# A nanobody against a PemK/MazF family toxin

Picture a tryptophan on a helix, its broad ring available to a binding partner. Around it lie arginines, short strands and loops bearing acidic side chains. This is our site, and the target is a type II toxin-antitoxin system PemK/MazF family toxin from Alcaligenaceae.

Here is the target: MSGRGSLVTVAFQGDLGKPRPALIIQSDLLAEMQSVIVCPITSDIRDTAFRVTIEPNPANGLQSLSQVMVDKIATLSRSKIGKTIGQLDSERMRAVERTLLWVVGIA

And here is the starting nanobody: EVQLVESGGGVVQPGRSLRLSCAASGFSFREYYMHWVRQAPGKGLEWIGNIEPVGFPNYNPSLKSLVTISRDDSTNTLYLQMNSLRAEDTAIYYCARGISLPKVRYLRYWGKGTLVTVSS

Here is the predicted structure of the unmutated complex.
Amino acid sequence: MSGRGSLVTVAFQGDLGKPRPALIIQSDLLAEMQSVIVCPITSDIRDTAFRVTIEPNPANGLQSLSQVMVDKIATLSRSKIGKTIGQLDSERMRAVERTLLWVVGIA
Amino acid sequence: EVQLVESGGGVVQPGRSLRLSCAASGFSFREYYMHWVRQAPGKGLEWIGNIEPVGFPNYNPSLKSLVTISRDDSTNTLYLQMNSLRAEDTAIYYCARGISLPKVRYLRYWGKGTLVTVSS
Repeated sequence: MSGRGSLVTVAFQGDLGKPRPALIIQSDLLAEMQSVIVCPITSDIRDTAFRVTIEPNPANGLQSLSQVMVDKIATLSRSKIGKTIGQLDSERMRAVERTLLWVVGIA
Repeated sequence: EVQLVESGGGVVQPGRSLRLSCAASGFSFREYYMHWVRQAPGKGLEWIGNIEPVGFPNYNPSLKSLVTISRDDSTNTLYLQMNSLRAEDTAIYYCARGISLPKVRYLRYWGKGTLVTVSS
């Protein structure tokens, strides 16, 4: 159900009672691990290169213009993952992937 | 302050090529998506394409075969190469800085534009 490209709700430690959307970017080959790699999603829009902008639509389940914060990539326990809210389209997913390579110094 | 200055416009014959430049200053150029937009006489704004900080270009599908976008981060310069120009390519060409979407409504900083006239 919640694989690579899924948007999910996440309970981050410093954000009590307010789950935040996040994008799962972990390889599906690692689906059985107890942890999951995600990028948080925010509606606080900035025009910086380390954020990938997503327009809301029924498939992704977002409610407003949002950005994937690629520079905030994190590993979380699966116990912090709530419900699946949608799926990111492939074109936006490719943009996230290219941005990640830039953020981690490969590109 | 953010400044974007386009150059390289002028009168050109159909079938010829032209390269436009956009000199950027006042911000860390390499860290931003840069966009090209044009406006033909009496028409609305048309997004041409953008280029990611990594150098990956994205194009309006209707223009993809006609244009190439590149960037030179060492000189803070954005380029638009246009080939096989037609009369319908007559427009004011703008460079802009904005977010990672191919939509003109999200472009915040604009140059003043450079006019390209394709005329026999």

Every structure and binding outcome here is computed, with nothing measured. Numbering runs sequentially along each chain and follows no antibody scheme. Each round modifies the running best and is compared with it.

## CDR2 and the helical arginine

We begin in the binder's CDR2, with valine in place of Phe56. Predicted binding is reduced. The phenylalanine rests against target Arg98, whereas the valine variant cannot be placed with confidence. A flat ring plausibly covers an arginine better than a short, branched side chain does.

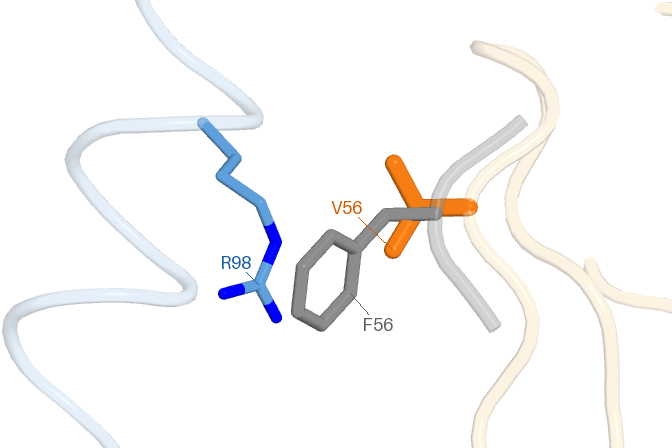
Valine in place of Phe56 beside target Arg98, with the old side chain gray, the new one orange and the target blue. Here and below, any dashes link polar atoms that lie close in one sampled model; the text goes by what most predictions agree on, which may be fewer bonds.

What about tyrosine in place of Phe56? Predicted binding is essentially unchanged. Tyrosine also lies against target Arg98, and its hydroxyl adds no evident benefit. We keep the starting design.

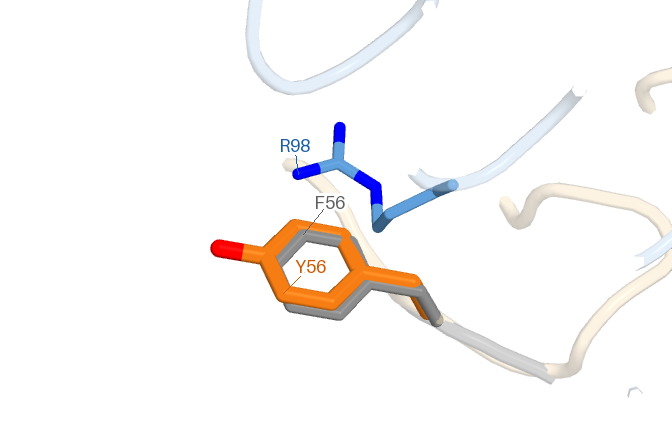
Tyrosine in place of Phe56, beside target Arg98.

## CDR3 and the acidic loops

Now move to CDR3 and put leucine in place of Ile99. This is predicted to improve binding. Isoleucine touches target Asp47 and Thr53, while leucine touches Asp47 and Ile45. Moving the branch outward may let the same amount of hydrocarbon reach a more hydrophobic partner. Leu99 joins the running best.

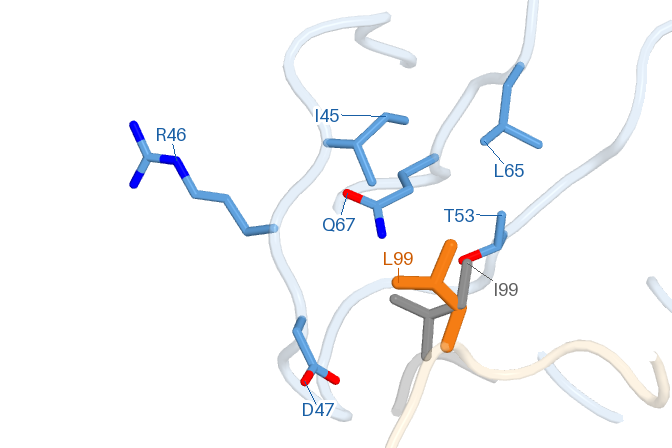
Leucine in place of Ile99, among target residues including Ile45, Asp47 and Thr53.

The next round pairs arginine in place of Gly98 with leucine in place of Tyr106, both in CDR3. The pair scores far below the running best. Glycine only grazes target Asp47, while tyrosine hydrogen-bonds to target Glu55 and leans on both Glu55 and Leu65. The variant has no reliable placement, and this round cannot divide the blame.

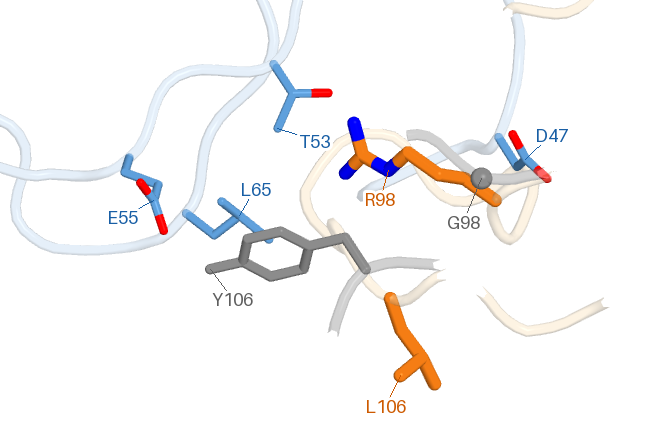
Arginine in place of Gly98 and leucine in place of Tyr106, laid onto the earlier pose near target Asp47, Thr53, Glu55 and Leu65.

Try tyrosine in place of Gly98 alone. By the model, this nanobody is much less likely to bind. Glycine sits at the edge of target Asp47, and with a ring there no convincing complex forms. Perhaps space is tight, or the loop needs a backbone shape that glycine adopts easily.

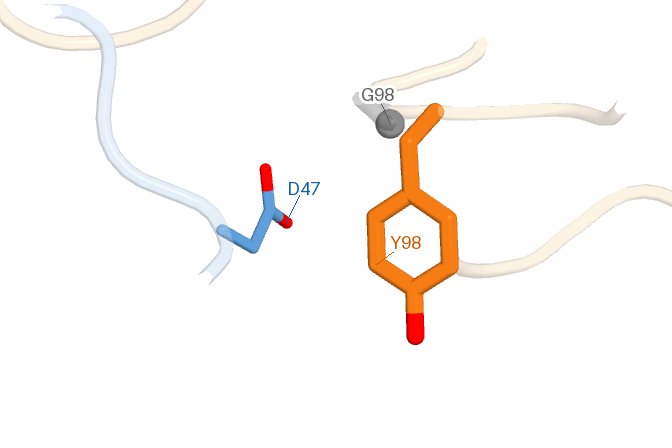
Tyrosine in place of Gly98, laid onto the earlier pose near target Asp47.

With lysine in place of Tyr106, predicted binding is sharply reduced. You might expect a positive charge to suit target Glu55, yet the pose becomes uncertain. Tyrosine offers both a hydrogen bond to that glutamate and a ring against target Leu65, a combination lysine probably cannot supply.

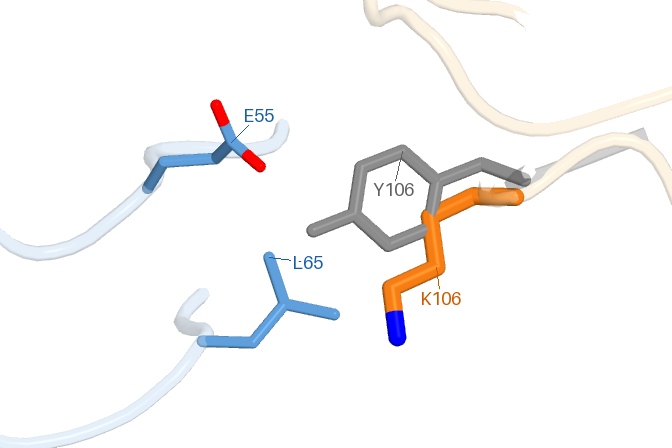
Lysine in place of Tyr106, with target Glu55 and Leu65.

## The helical face

Next come leucine in place of Phe29, in CDR1, and valine in place of Phe56. Together they score about level with the running best, and neither is kept. Position 29 has no lasting target contact before or after. Valine does reach target Arg98 here, though binder Tyr32 loses target Thr48. The contacts do not explain why valine is tolerated this time.

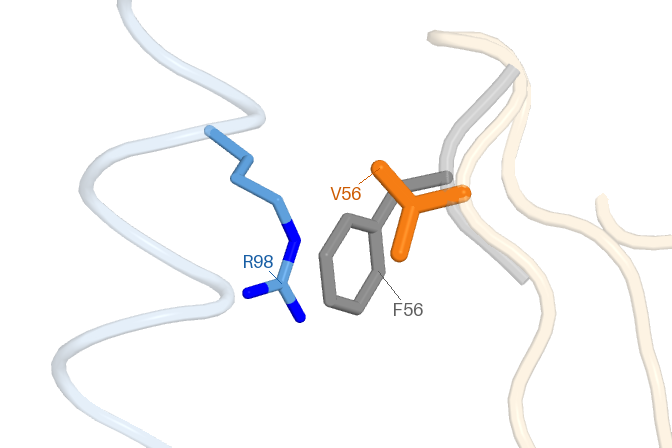
Valine in place of Phe56, next to target Arg98.

Tryptophan in place of Glu52, in CDR2, leaves predicted binding about the same. The salt bridge to target Arg98 goes, and the new ring lies against that arginine while binder Phe56 loses touch with it. The hydrogen bonds of binder Ser100 also rearrange. Gains and losses may cancel, and Glu52 stays.

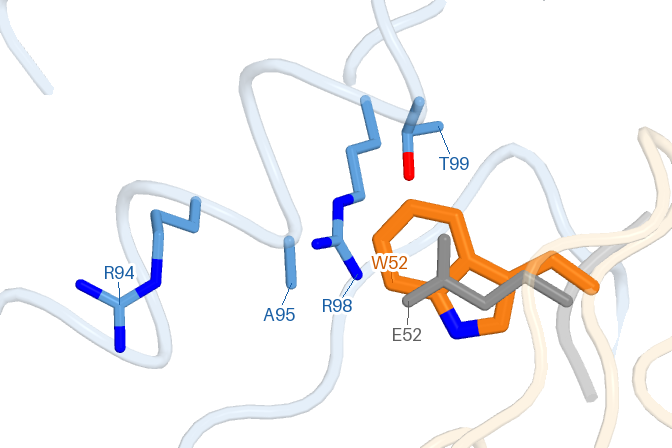
Tryptophan in place of Glu52, with target Arg94, Ala95, Arg98 and Thr99.

In the same loop, phenylalanine in place of Val54 makes no clear difference to predicted binding. The ring keeps valine's contacts with target Trp102 and Ala107 and adds Arg98. Touching more of the target does not automatically help, and the running best stands.

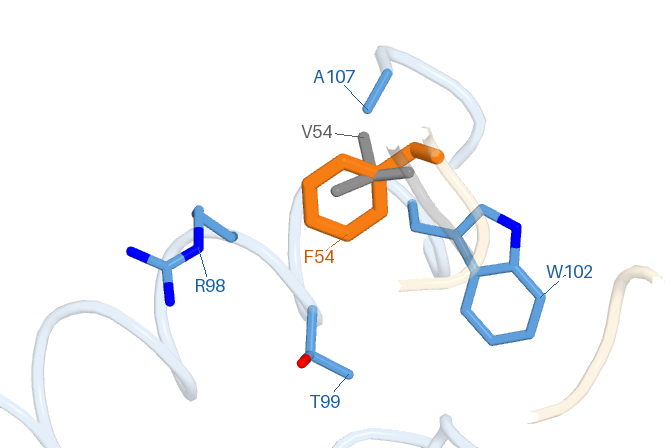
Phenylalanine in place of Val54, near target Arg98, Trp102 and Ala107.

## Beside the loop aspartate

Back in CDR3, lysine in place of Gly98 is predicted to impair binding severely. Target Asp47, which glycine just brushes, looks like a charge partner, but the variant finds no dependable pose. Lysine and tyrosine fare alike, which suggests a problem of bulk or backbone shape.

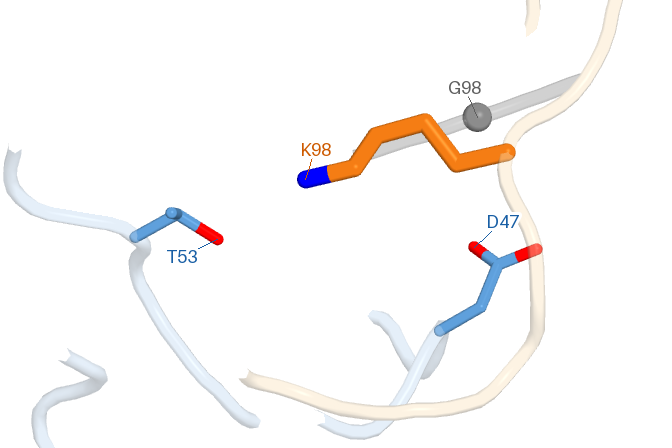
Lysine in place of Gly98, laid onto the earlier pose beside target Asp47.

## Around the tryptophan

Take isoleucine in place of Val54, in CDR2. The design is predicted to bind better and becomes the running best. Valine meets target Trp102 and Ala107, while isoleucine retains only Ala107. A slightly larger aliphatic group may fit more snugly at the target's chain end, but the contacts alone do not account for the gain.

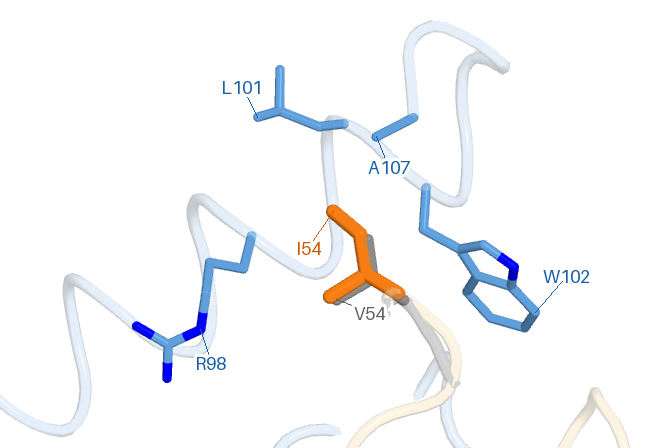
Isoleucine in place of Val54, with target Arg98, Leu101, Trp102 and Ala107.

Over in CDR1, we have glutamine in place of Glu31. Predicted binding holds steady. The backbone hydrogen bond to target Ala49 remains, and glutamine now touches target Trp102. Removing the charge is apparently not enough, so the replacement is dropped.

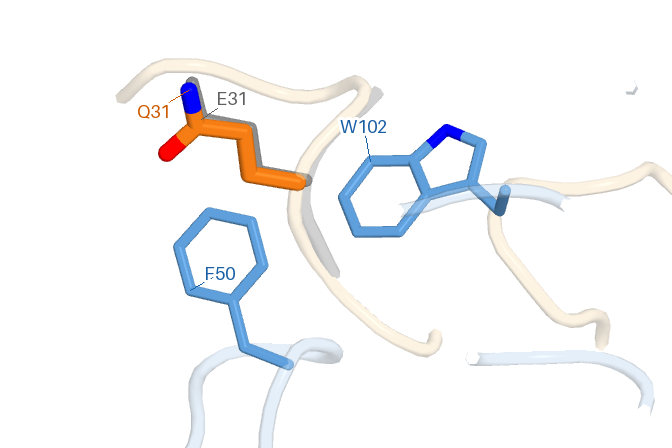
Glutamine in place of Glu31, near target Phe50 and Trp102.

Now combine leucine in place of Glu31 with valine in place of Tyr33. This scores above the running best, and both are carried forward. Leu31 keeps the backbone bond to target Ala49 and settles against target Trp102. Val33 touches Ala49 as tyrosine does, while binder Ser100 loses a hydrogen bond to target Thr53. Hydrocarbon against an indole ring is an appealing explanation, but neither replacement is tested alone.

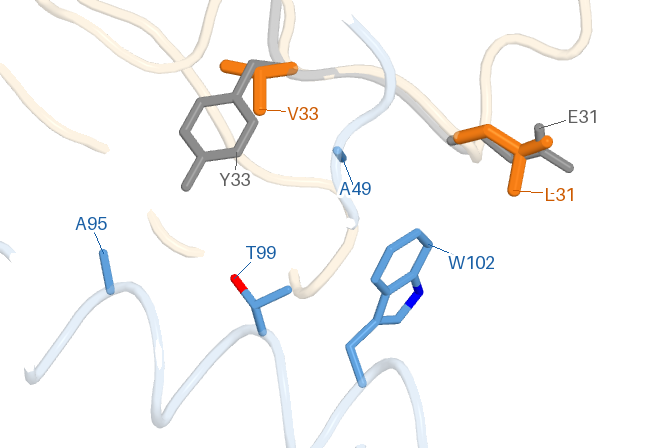
Leucine in place of Glu31 and valine in place of Tyr33, with target Ala49, Ala95, Thr99 and Trp102.

Alanine in place of Leu31 is predicted to bind worse. It retains the bond to target Ala49 and still meets Trp102, although binder Leu99 loses target Thr53, which it touches in the running best. A methyl group presumably covers less of the tryptophan than leucine does.

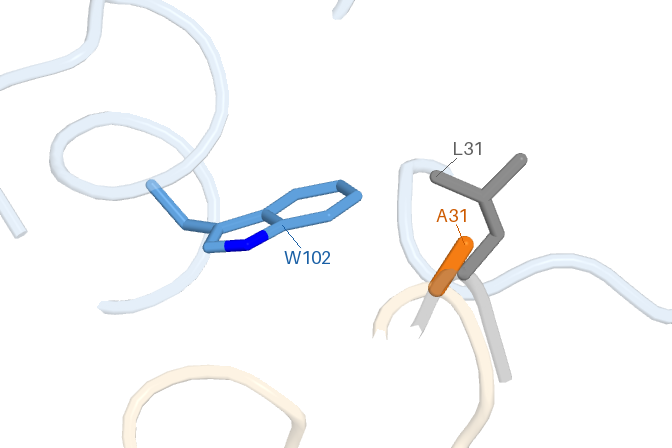
Alanine in place of Leu31, beside target Trp102.

## Position 56 and its arginine partner

On this background, consider tyrosine in place of Phe56 again. Predicted binding is about unchanged. Either ring rests on target Arg98, so the two seem interchangeable, and phenylalanine stays. Binder Leu99 loses target Thr53 here too, so that loss need not be costly by itself.

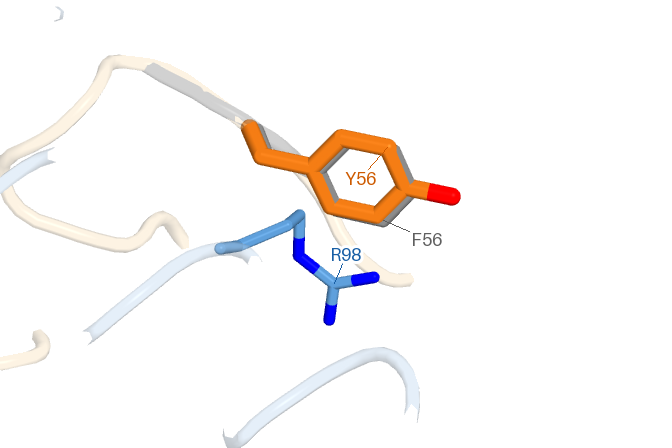
Tyrosine in place of Phe56, shown with target Arg98.

And valine in place of Phe56? It scores below the running best. Valine still contacts target Arg98, but binder Leu99 parts from target Thr53, and binder Ser100 loses hydrogen bonds to target Thr53 and Arg92. The ring may help seat the whole nanobody, though the neutral result alongside Leu29 suggests that context matters.

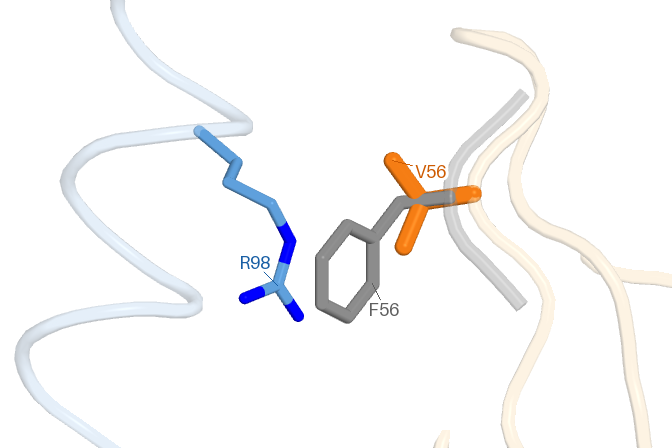
Valine in place of Phe56, shown with target Arg98.

## CDR1 and the wider interface

Serine in place of Leu31 makes the design less likely to bind, by the model. Serine only skims target Ala49 and Trp102, and the backbone bond is gone. Its neighbours Tyr32 and Val33 lose target Thr48 and Ala49 respectively, although binder Ile54 gains target Arg98. A small polar residue seems to anchor CDR1 less well.

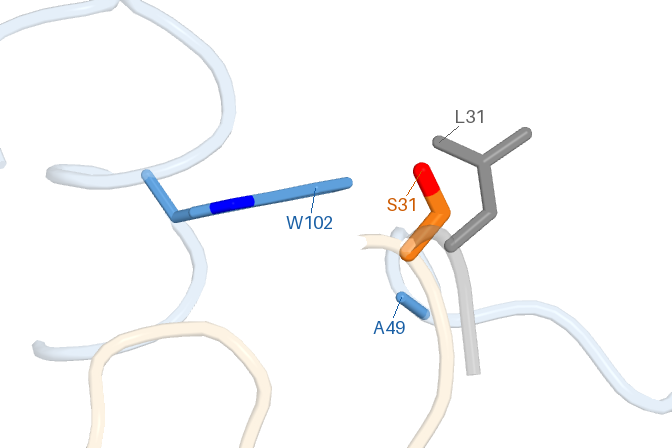
Serine in place of Leu31, near target Ala49 and Trp102.

Another round puts lysine in place of Arg30, in CDR1, and asparagine in place of Leu101, in CDR3. Predicted binding is greatly reduced. Either residue at position 30 hardly reaches target Trp102. The binder's leucine spans target Thr53, Glu55 and Arg92, whereas asparagine keeps Thr53, hydrogen-bonds to Glu55 and gives up Arg92. Binder Ser100 also loses its bond to that arginine while gaining one to Thr53. Lost nonpolar coverage is a plausible cause, but the replacements are not separated.

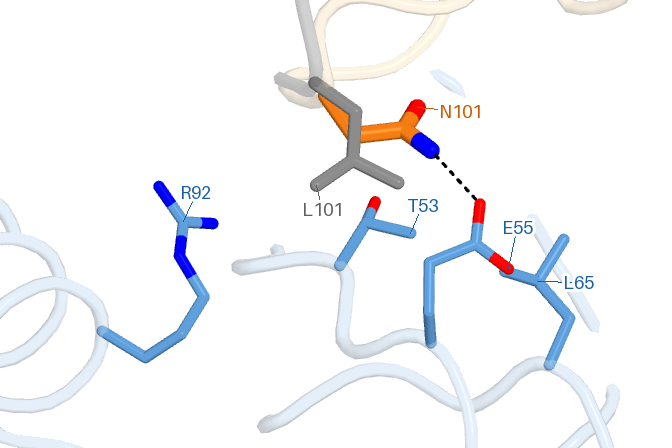
Asparagine in place of binder Leu101, with target Thr53, Glu55, Leu65 and Arg92.

Then take serine in place of Tyr32 with tyrosine in place of Glu52. This variant is predicted to bind far worse. Tyr32 lies across target Asp47 and Thr48, while serine merely brushes Ala49. In CDR2, the salt bridge to target Arg98 gives way to glancing contacts with target Arg92, Ala95 and Thr99. Either loss could matter, and a new bond from binder Arg97 to the backbone of target Asp47 does not appear to compensate.

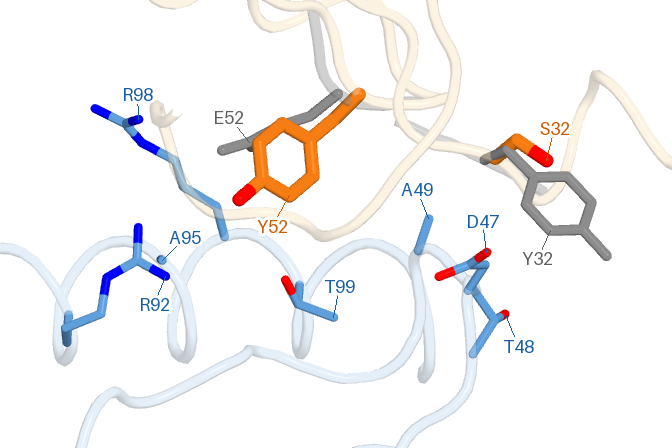
Serine in place of Tyr32 and tyrosine in place of Glu52, among target residues including Asp47, Thr48, Ala49 and Arg98.

## The interface as a whole

The overall best carries Leu31, Val33, Ile54 and Leu99. Its modelled interface is confident, and it is predicted to bind far better than the start.

Its sequence is: EVQLVESGGGVVQPGRSLRLSCAASGFSFRLYVMHWVRQAPGKGLEWIGNIEPIGFPNYNPSLKSLVTISRDDSTNTLYLQMNSLRAEDTAIYYCARGLSLPKVRYLRYWGKGTLVTVSS

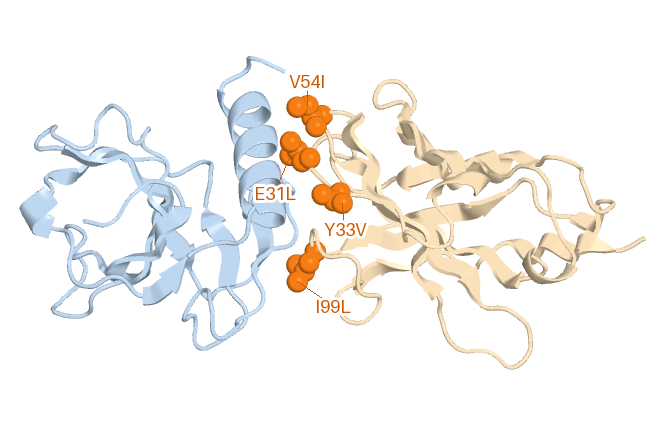
The final complex, with the target pale blue, the binder pale orange and the side chains that differ from the start as orange spheres.

So what does this target want? Around its Trp102, Ala49 and Ala107, the predictions favor aliphatic binder side chains: leucine at 31, accompanied by valine at 33, and isoleucine at 54. Against target Arg98 they favor an aromatic ring at 56, with either glutamate or tryptophan at 52.

Along the target's loops and strands, the favored design uses leucines at 99 and 101, tyrosines at 32 and 106, and hydrogen bonds from Ser100. Binder Arg97 and Lys103, never varied here, form salt bridges with target Asp47 and Glu55 respectively. The predictions argue against large side chains at binder position 98, small ones at 31, lysine at 106 and, in most settings tried, valine at 56. Above all, they warn against giving up Gly98 or Tyr106 just to put a positive charge near an acid.